# A nanobody against an HscB-like chaperone from Ordospora

The surface this nanobody covers is largely helical, with greasy side chains lying beside acidic and polar ones. It belongs to an HscB-like chaperone from Ordospora, possibly just one domain of the protein.

Target: MASPSKHFDVFGLHPTFNIDQHKLKKQYHELSKIFHPDLQRGSSTAQTRMDEINKAYSILKDDFSRAKYLNNLEPLSVSQEFLIEMLDYEDAISNITSSHQEQTIRNDLLQRIDQCKYNYSNAEYLSKWAYYERLIKILDESKITMQQ

Starting nanobody: EVQLVESGGGLVQPGGSLRLSCAASGVTFSRSMMGWFRQAPGKGREFVATHRRRKNGARTNYADSVKGRFTISRDNAGNSVYLQMNSLRAEDTAVYYCLFYKKIGDTPGGGYNYWGQGTQVTVSS

Folding the sequences together gives this model.
Amino acid sequence: MASPSKHFDVFGLHPTFNIDQHKLKKQYHELSKIFHPDLQRGSSTAQTRMDEINKAYSILKDDFSRAKYLNNLEPLSVSQEFLIEMLDYEDAISNITSSHQEQTIRNDLLQRIDQCKYNYSNAEYLSKWAYYERLIKILDESKITMQQ
Amino acid sequence: EVQLVESGGGLVQPGGSLRLSCAASGVTFSRSMMGWFRQAPGKGREFVATHRRRKNGARTNYADSVKGRFTISRDNAGNSVYLQMNSLRAEDTAVYYCLFYKKIGDTPGGGYNYWGQGTQVTVSS
Repeated sequence: MASPSKHFDVFGLHPTFNIDQHKLKKQYHELSKIFHPDLQRGSSTAQTRMDEINKAYSILKDDFSRAKYLNNLEPLSVSQEFLIEMLDYEDAISNITSSHQEQTIRNDLLQRIDQCKYNYSNAEYLSKWAYYERLIKILDESKITMQQ
Repeated sequence: EVQLVESGGGLVQPGGSLRLSCAASGVTFSRSMMGWFRQAPGKGREFVATHRRRKNGARTNYADSVKGRFTISRDNAGNSVYLQMNSLRAEDTAVYYCLFYKKIGDTPGGGYNYWGQGTQVTVSS
């Protein structure tokens, strides 16, 4: 029973993947007002609490980070077929010459990430999700280069 | 028969260097990709670097974690691929696998591929 509820407890939230982002943000801001170092006049307890609040927020606000936290399992390896498919995506990204090509690849990757969100408790999908996140970062770098 | 033979692994201190080699035989090297993946204990296999031959030259790609430290190269015949690893860190410790891949058709992942048996790289202080 290593169920990860500690970070959710910080914000009074039930451990779940489908979190109310607006409520999370409001709770974060309210707690930040209470424990902000500037308002606590050098309290070490307030600083420790604020560090805990910041860490919990950073993990819960991001879908992939929240999914990893909830599973408490290391991702399993992916198939050789999947690894080769990822190499072809990297090649396609390196060949982008238009915004249309970029958007097409981005939409495809986002759809694959959506499938991973539906299966967030499955270690194979979590492993695939890590690759898709990396490809999105590579795509973001490519978009910056194209704008130059 | 297709063979991929890795070499050059070993034990090295942090900050040190190693050069990995992979020799391929029994394959057609035109418009093909060779590269390196690695697998640390208890983790999945992850991308390190690729060298893809094209009609108009070559393209290399690197994982963010190795950019600026690792350099992939390939001989003129395309039979061998090399990975120069500089400024090695403890987190680079893994079994490094050579990959050969040649895409057939337009479908991502469509084609044929071969993997080597791996060579161990250990970075320990």

Every structure here, and every verdict on whether binding rises, falls or holds, comes from computation rather than measurement. Numbering runs sequentially along each chain, not by an antibody scheme. Mutations are always in the binder, and each trial is compared with the parent, the best design up to that point.

## The starting contacts of CDR2 and CDR3

What do R59E and P108T do to the binder's predicted affinity?

Result: They lower it sharply. In the parent, CDR2's R59 lies against target S94 and hydrogen-bonds to it, while CDR3's P108 grazes target E85 and D88. The variant has no reliable pose. A glutamate may be unwelcome near this acidic helix, or losing proline may loosen the loop.

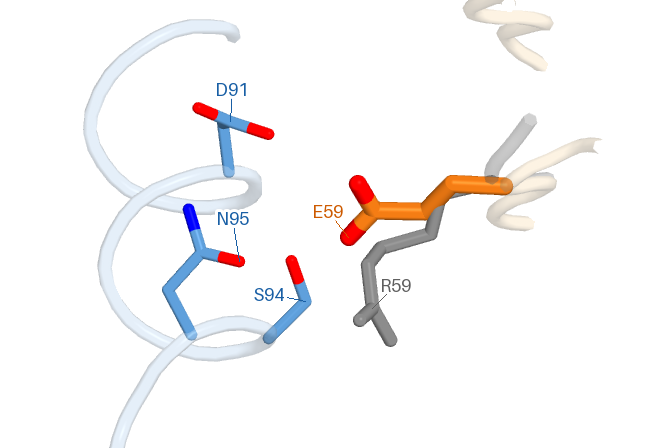
R59E on the parent's pose near target D91, S94 and N95, with the old side chain gray, the new one orange and target residues blue. Only one of the repeated predictions is pictured each time, with dashes for its possible hydrogen bonds; only those that persist from model to model count as bonds in the text.

If the parent acquires Y101L and N113S, which way does predicted binding move?

Result: Far downward. Both CDR3 residues rest on target I84 in the parent, and Y101 also contacts and hydrogen-bonds to target D88. Leucine cannot make that bond and serine offers less surface, but with no dependable pose these remain conjectures.

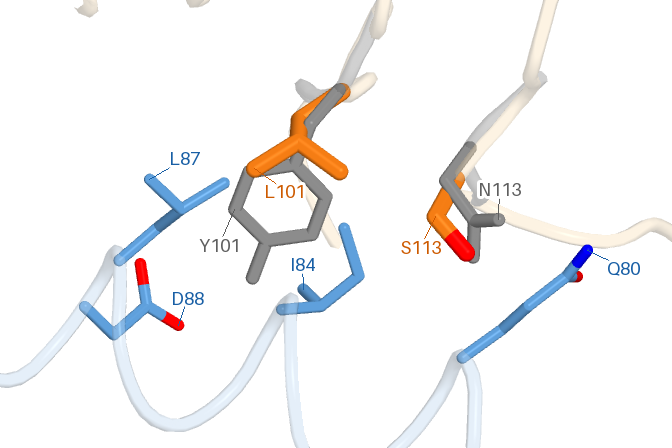
Y101L and N113S on the parent's pose, beside target Q80, I84, L87 and D88.

Are L99M and G109E, taken together, expected to favor binding?

Result: No, they are predicted to be very unfavorable. In the parent's CDR3, L99 meets target I84 and the backbone of G109 hydrogen-bonds to target D88. The variant cannot be placed with confidence. Glutamate would bring negative charge near D88, though the methionine may also contribute.

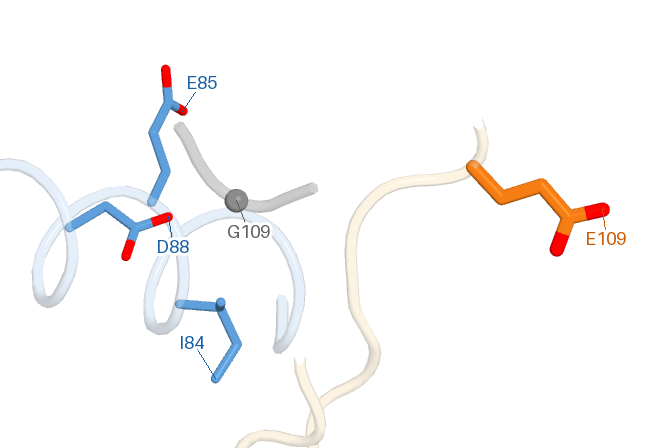
G109E on the parent's pose, near target I84, E85 and D88.

Will R54D and L99K let the modelled binder engage the target more strongly?

Result: No, much less strongly. CDR2's R54 hydrogen-bonds to target N95 in the parent. Aspartate reverses its charge near the acidic helix, while lysine puts a charge where L99 meets greasy target I84. Either could be costly, and no trustworthy pose emerges to distinguish them.

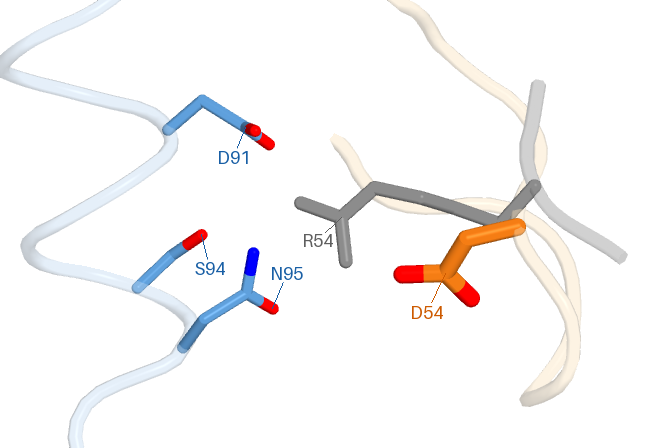
R54D on the parent's pose, near target D91, S94 and N95.

## The patch around target I84 and L87

Before anyone orders T107K with N113I, is the pair predicted to hurt binding?

Result: No, it helps greatly in the prediction, and this variant becomes the parent. At the base of CDR3, N113 reached only target I84, whereas I113 nestles against target Q80, L83, I84 and L87. T107 had grazed target D88, and K107 finds no lasting partner. Binder R45, T50 and R54 gain hydrogen bonds to target S77, E90 and S94, respectively, while F37, R45 and L99 give up some packing. Covering the greasy patch is the likelier benefit, although lysine's charge may help too.

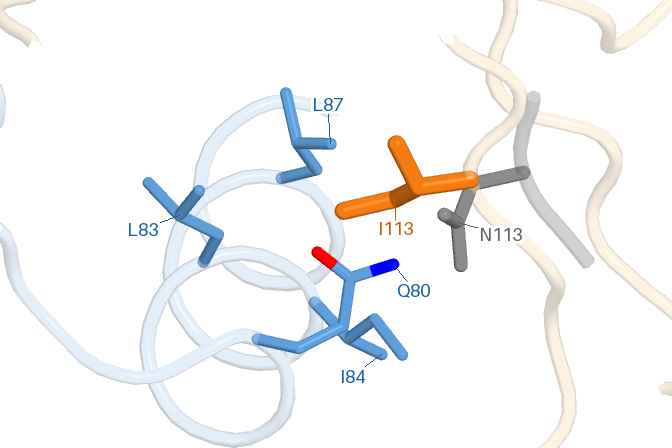
N113I against target Q80, L83, I84 and L87, with the old binder laid onto the new pose.

Do M33I and I113S improve or worsen predicted binding?

Result: They worsen it. CDR1's M33 lay on target L87 and E90, but isoleucine meets target D91 instead. S113 keeps only target I84, and the hydrogen bonds from binder R45 and R54 to target S77 and S94 disappear. Both mutations withdraw from L87, which plausibly explains the loss.

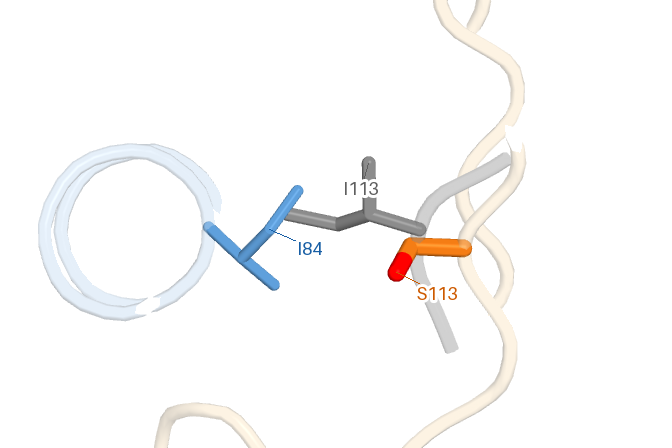
I113S beside target I84, with the old binder laid onto the new pose.

## The acidic stretch around target D88 and D91

What happens to computed affinity with R31Y and K103N?

Result: It falls. CDR1 position 31 has no stable contact before or after. In CDR3, K103's salt bridge to target D88 becomes a neutral hydrogen bond. The binder shifts, with framework F37 meeting target Q80 and I84 while contacts to target S77, E90 and R134 are lost. Removing positive charge opposite an acidic surface may be responsible.

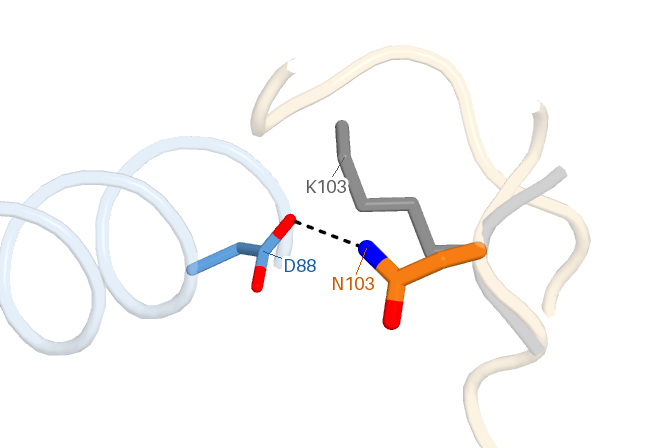
K103N beside target D88, with the old binder laid onto the new pose.

Suppose the parent gains R52E and I113T: where does predicted binding go?

Result: Steeply down. CDR2's R52 formed a salt bridge with target D91 and a hydrogen bond with target S94. E52 instead presses a like charge against D91. T113 retains only target I84, and the binder again slides away from target S77, E90 and R134. Repulsion and poorer packing could both contribute.

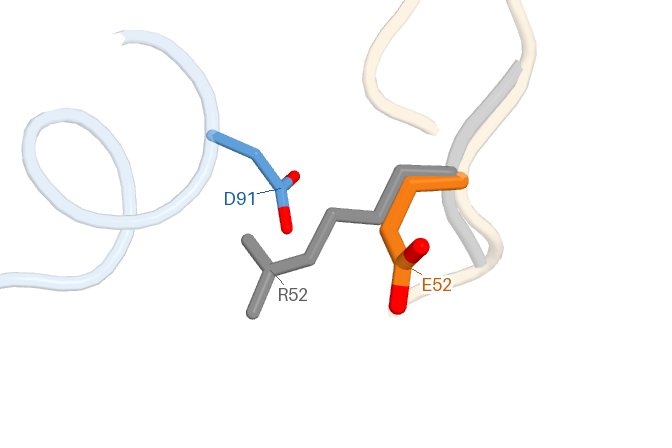
R52E beside target D91, with the old binder laid onto the new pose.

Is M33R with L99V a favorable change for modelled binding?

Result: No, it is unfavorable. R33 keeps contact with target L87, hydrogen-bonds to its backbone and forms a salt bridge with target D91. However, the shorter V99 loses the contact L99 now makes with L87, and binder T50 loses its bond to target E90. The new salt bridge apparently does not compensate.

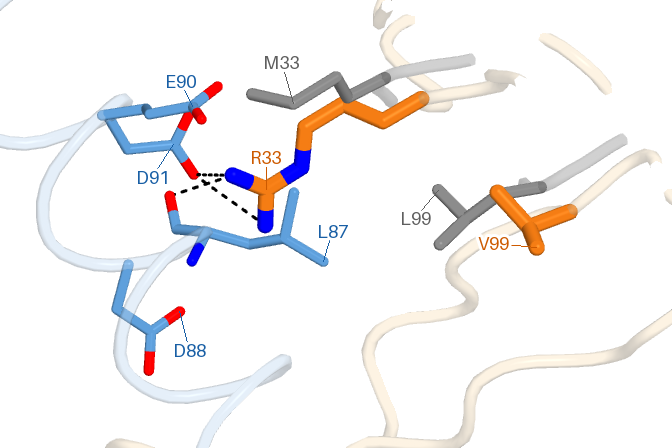
M33R and L99V near target L87, D88, E90 and D91.

Will K103G and G109M give a stronger predicted grip?

Result: No, a far weaker one. G103 forfeits the salt bridge to target D88. M109 keeps its backbone bond to D88 and adds contacts with target E85, M86, Y89 and R112, but the binder shifts, losing target S77, E90 and R134. Added contacts seem a poor trade for the parent's seating.

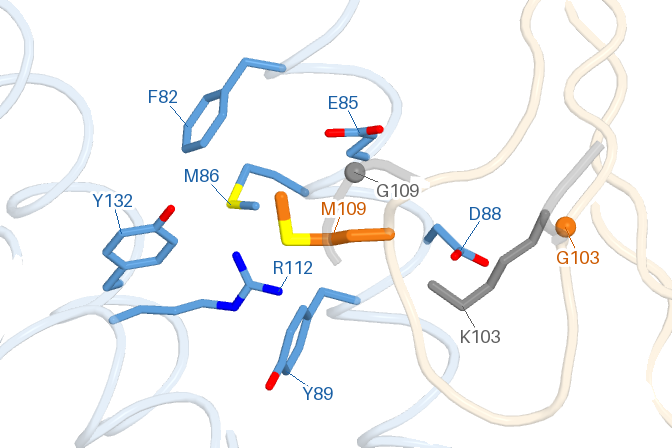
G109M and K103G near target E85, M86, D88, Y89 and R112, with the old binder laid onto the new pose.

Would G109Y and G111F be expected to hurt binding?

Result: Yes, predicted binding suffers badly. In the parent, G109 bonds to target D88 through its backbone and G111 just brushes target I84. Aromatic rings may crowd the helix or prevent a CDR3 turn that glycine allows, but the variant yields no credible pose to check.

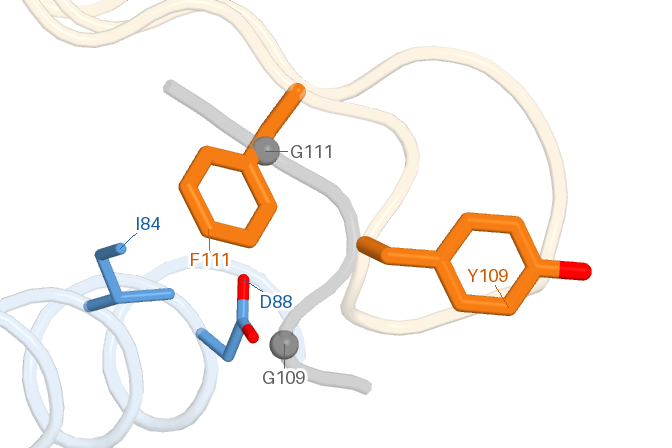
G109Y and G111F on the parent's pose, near target I84 and D88.

## CDR2 and the flanks of CDR3

Is predicted binding better or worse with R54S and I113Q?

Result: Much worse. R54 lay along target S94, hydrogen-bonding to its side chain and backbone, and serine loses that hold. Polar Q113 only skims target Q80 and I84, so length alone seems no substitute for a greasy side chain. Binder T50 and N61 also lose their bonds to target E90.

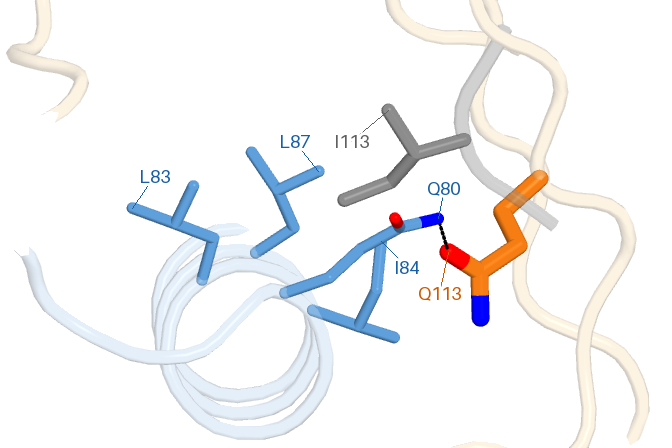
I113Q near target Q80, L83, I84 and L87.

How do T50Y and Y101S affect predicted affinity?

Result: They reduce it greatly. In the parent, CDR2's T50 hydrogen-bonds to target E90, while Y101 covers target I84 and L87 and bonds to target D88. Tyrosine may be too bulky at 50, and serine too small at 101. No convincing pose is available to settle it.

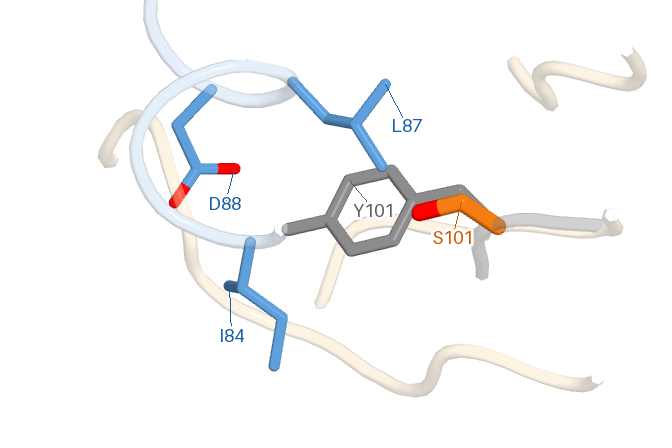
Y101S on the parent's pose, near target I84, L87 and D88.

If R31I and L99V enter the parent, which direction does computed binding take?

Result: Sharply downward. Shortening L99 could again cost its contact with target L87. R31 has no steady partner in this parent, though its charge may matter at a distance. The variant's pose is uncertain, and the contacts do not explain so large a drop.

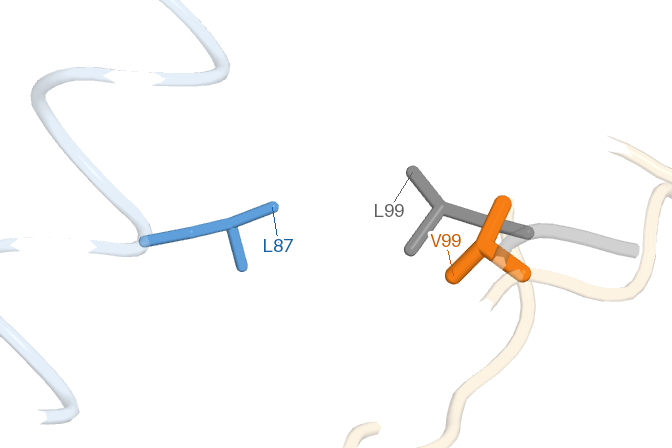
L99V beside target L87.

Do R54T and G109R make a favorable pair for predicted binding?

Result: No, an unfavorable one. T54 lets go of target S94. R109 preserves the backbone bond to target D88 and adds a salt bridge to target E81, yet binder Y101 slips off target I84, and I113 off target Q80. These losses appear to outweigh the new charge pair.

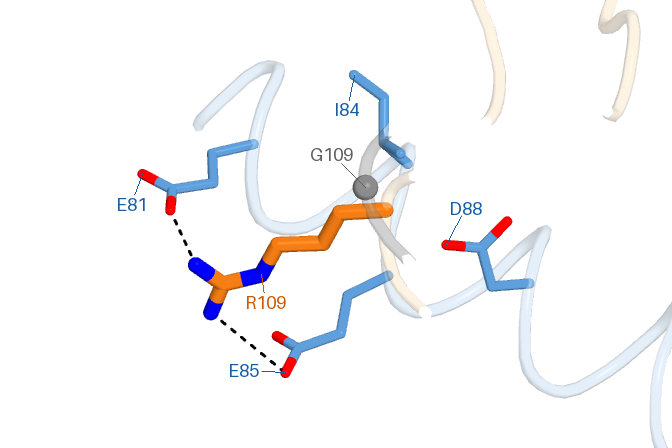
G109R near target E81, I84, E85 and D88.

## Along the helix from target L87 to S94

Will M33H and R52L let the binder hold on more strongly in the model?

Result: Yes, more strongly, and this variant becomes the parent. H33 stays on target L87 but no longer touches target E90. L52 rests against target D91, giving up arginine's salt bridge there and its hydrogen bond to target S94. Those bonds are evidently dispensable in this pairing, but the contacts do not explain the gain, and neither mutation can claim it alone.

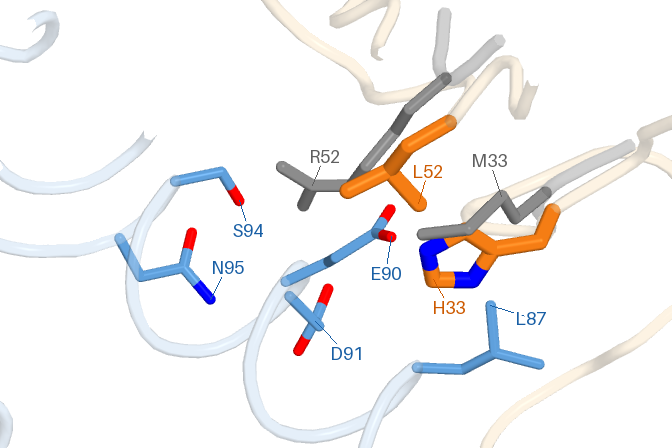
R52L and M33H near target L87, E90, D91, S94 and N95.

Are R31S and I113T predicted to harm binding?

Result: Yes, severely. In this parent, R31 forms a salt bridge with target D91, and serine loses it. T113 keeps target I84 but leaves target L83 and L87. Binder L99 also loses L87, and framework G44 and R45 lose backbone bonds to target P75 and S77. Both charge pairing and greasy packing appear to suffer.

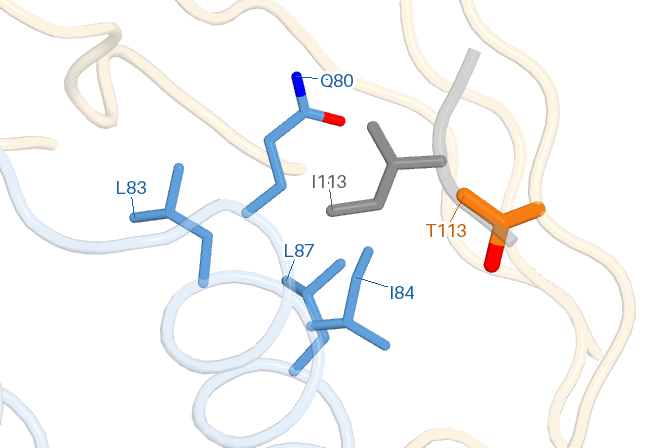
I113T near target Q80, L83, I84 and L87.

Do R59V and L99I improve or worsen computed binding?

Result: Neither; the pair looks neutral, and the parent is kept. V59 has only a glancing contact with target S94, and I99 likewise with target L87, where the original residues sat more snugly. These lighter contacts seem tolerable together.

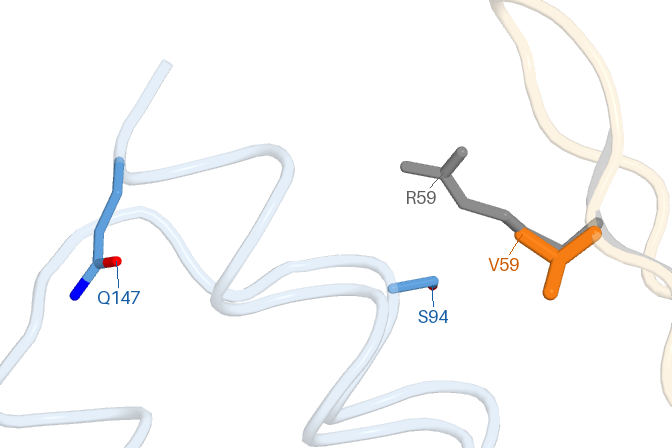
R59V near target S94 and Q147.

## What the target favors

The best design carries M33H, R52L, T107K and N113I. It is predicted to bind far better than the start, with moderate confidence in its interface.

Final nanobody: EVQLVESGGGLVQPGGSLRLSCAASGVTFSRSHMGWFRQAPGKGREFVATHLRRKNGARTNYADSVKGRFTISRDNAGNSVYLQMNSLRAEDTAVYYCLFYKKIGDKPGGGYIYWGQGTQVTVSS

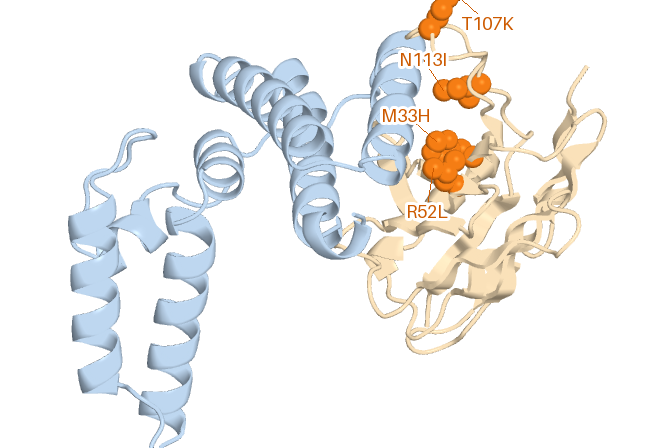
The final complex, with the target pale blue, the binder pale orange and side chains that differ from the start as orange spheres.

Because mutations came in pairs, preferences at single positions are inferences. The predictions most consistently favor hydrophobic cover for target L83, I84 and L87. That means isoleucine at binder 113, leucine or isoleucine at 99, and tyrosine at 101, whose hydroxyl also reaches target D88. Binder H33, F37 and W115 complete the cover.

Around that patch, they favor keeping binder R31 opposite target D91, K103 by target D88, R54 on target S94 and a small T50 bonding to target E90. Position 52 does well with leucine when 33 is histidine, and 59 tolerates valine alongside I99. The framework extends the interface: binder K43, D64 and K67 pair with target E74, K137 and E141, while F47 rests on target Y131 and R134.

The predictions argue against new acidic side chains facing the target's acidic helix, polar residues at 113, valine at 99 and large replacements for G109. An added salt bridge or extra contact does not rescue the variants that disturb the existing fit.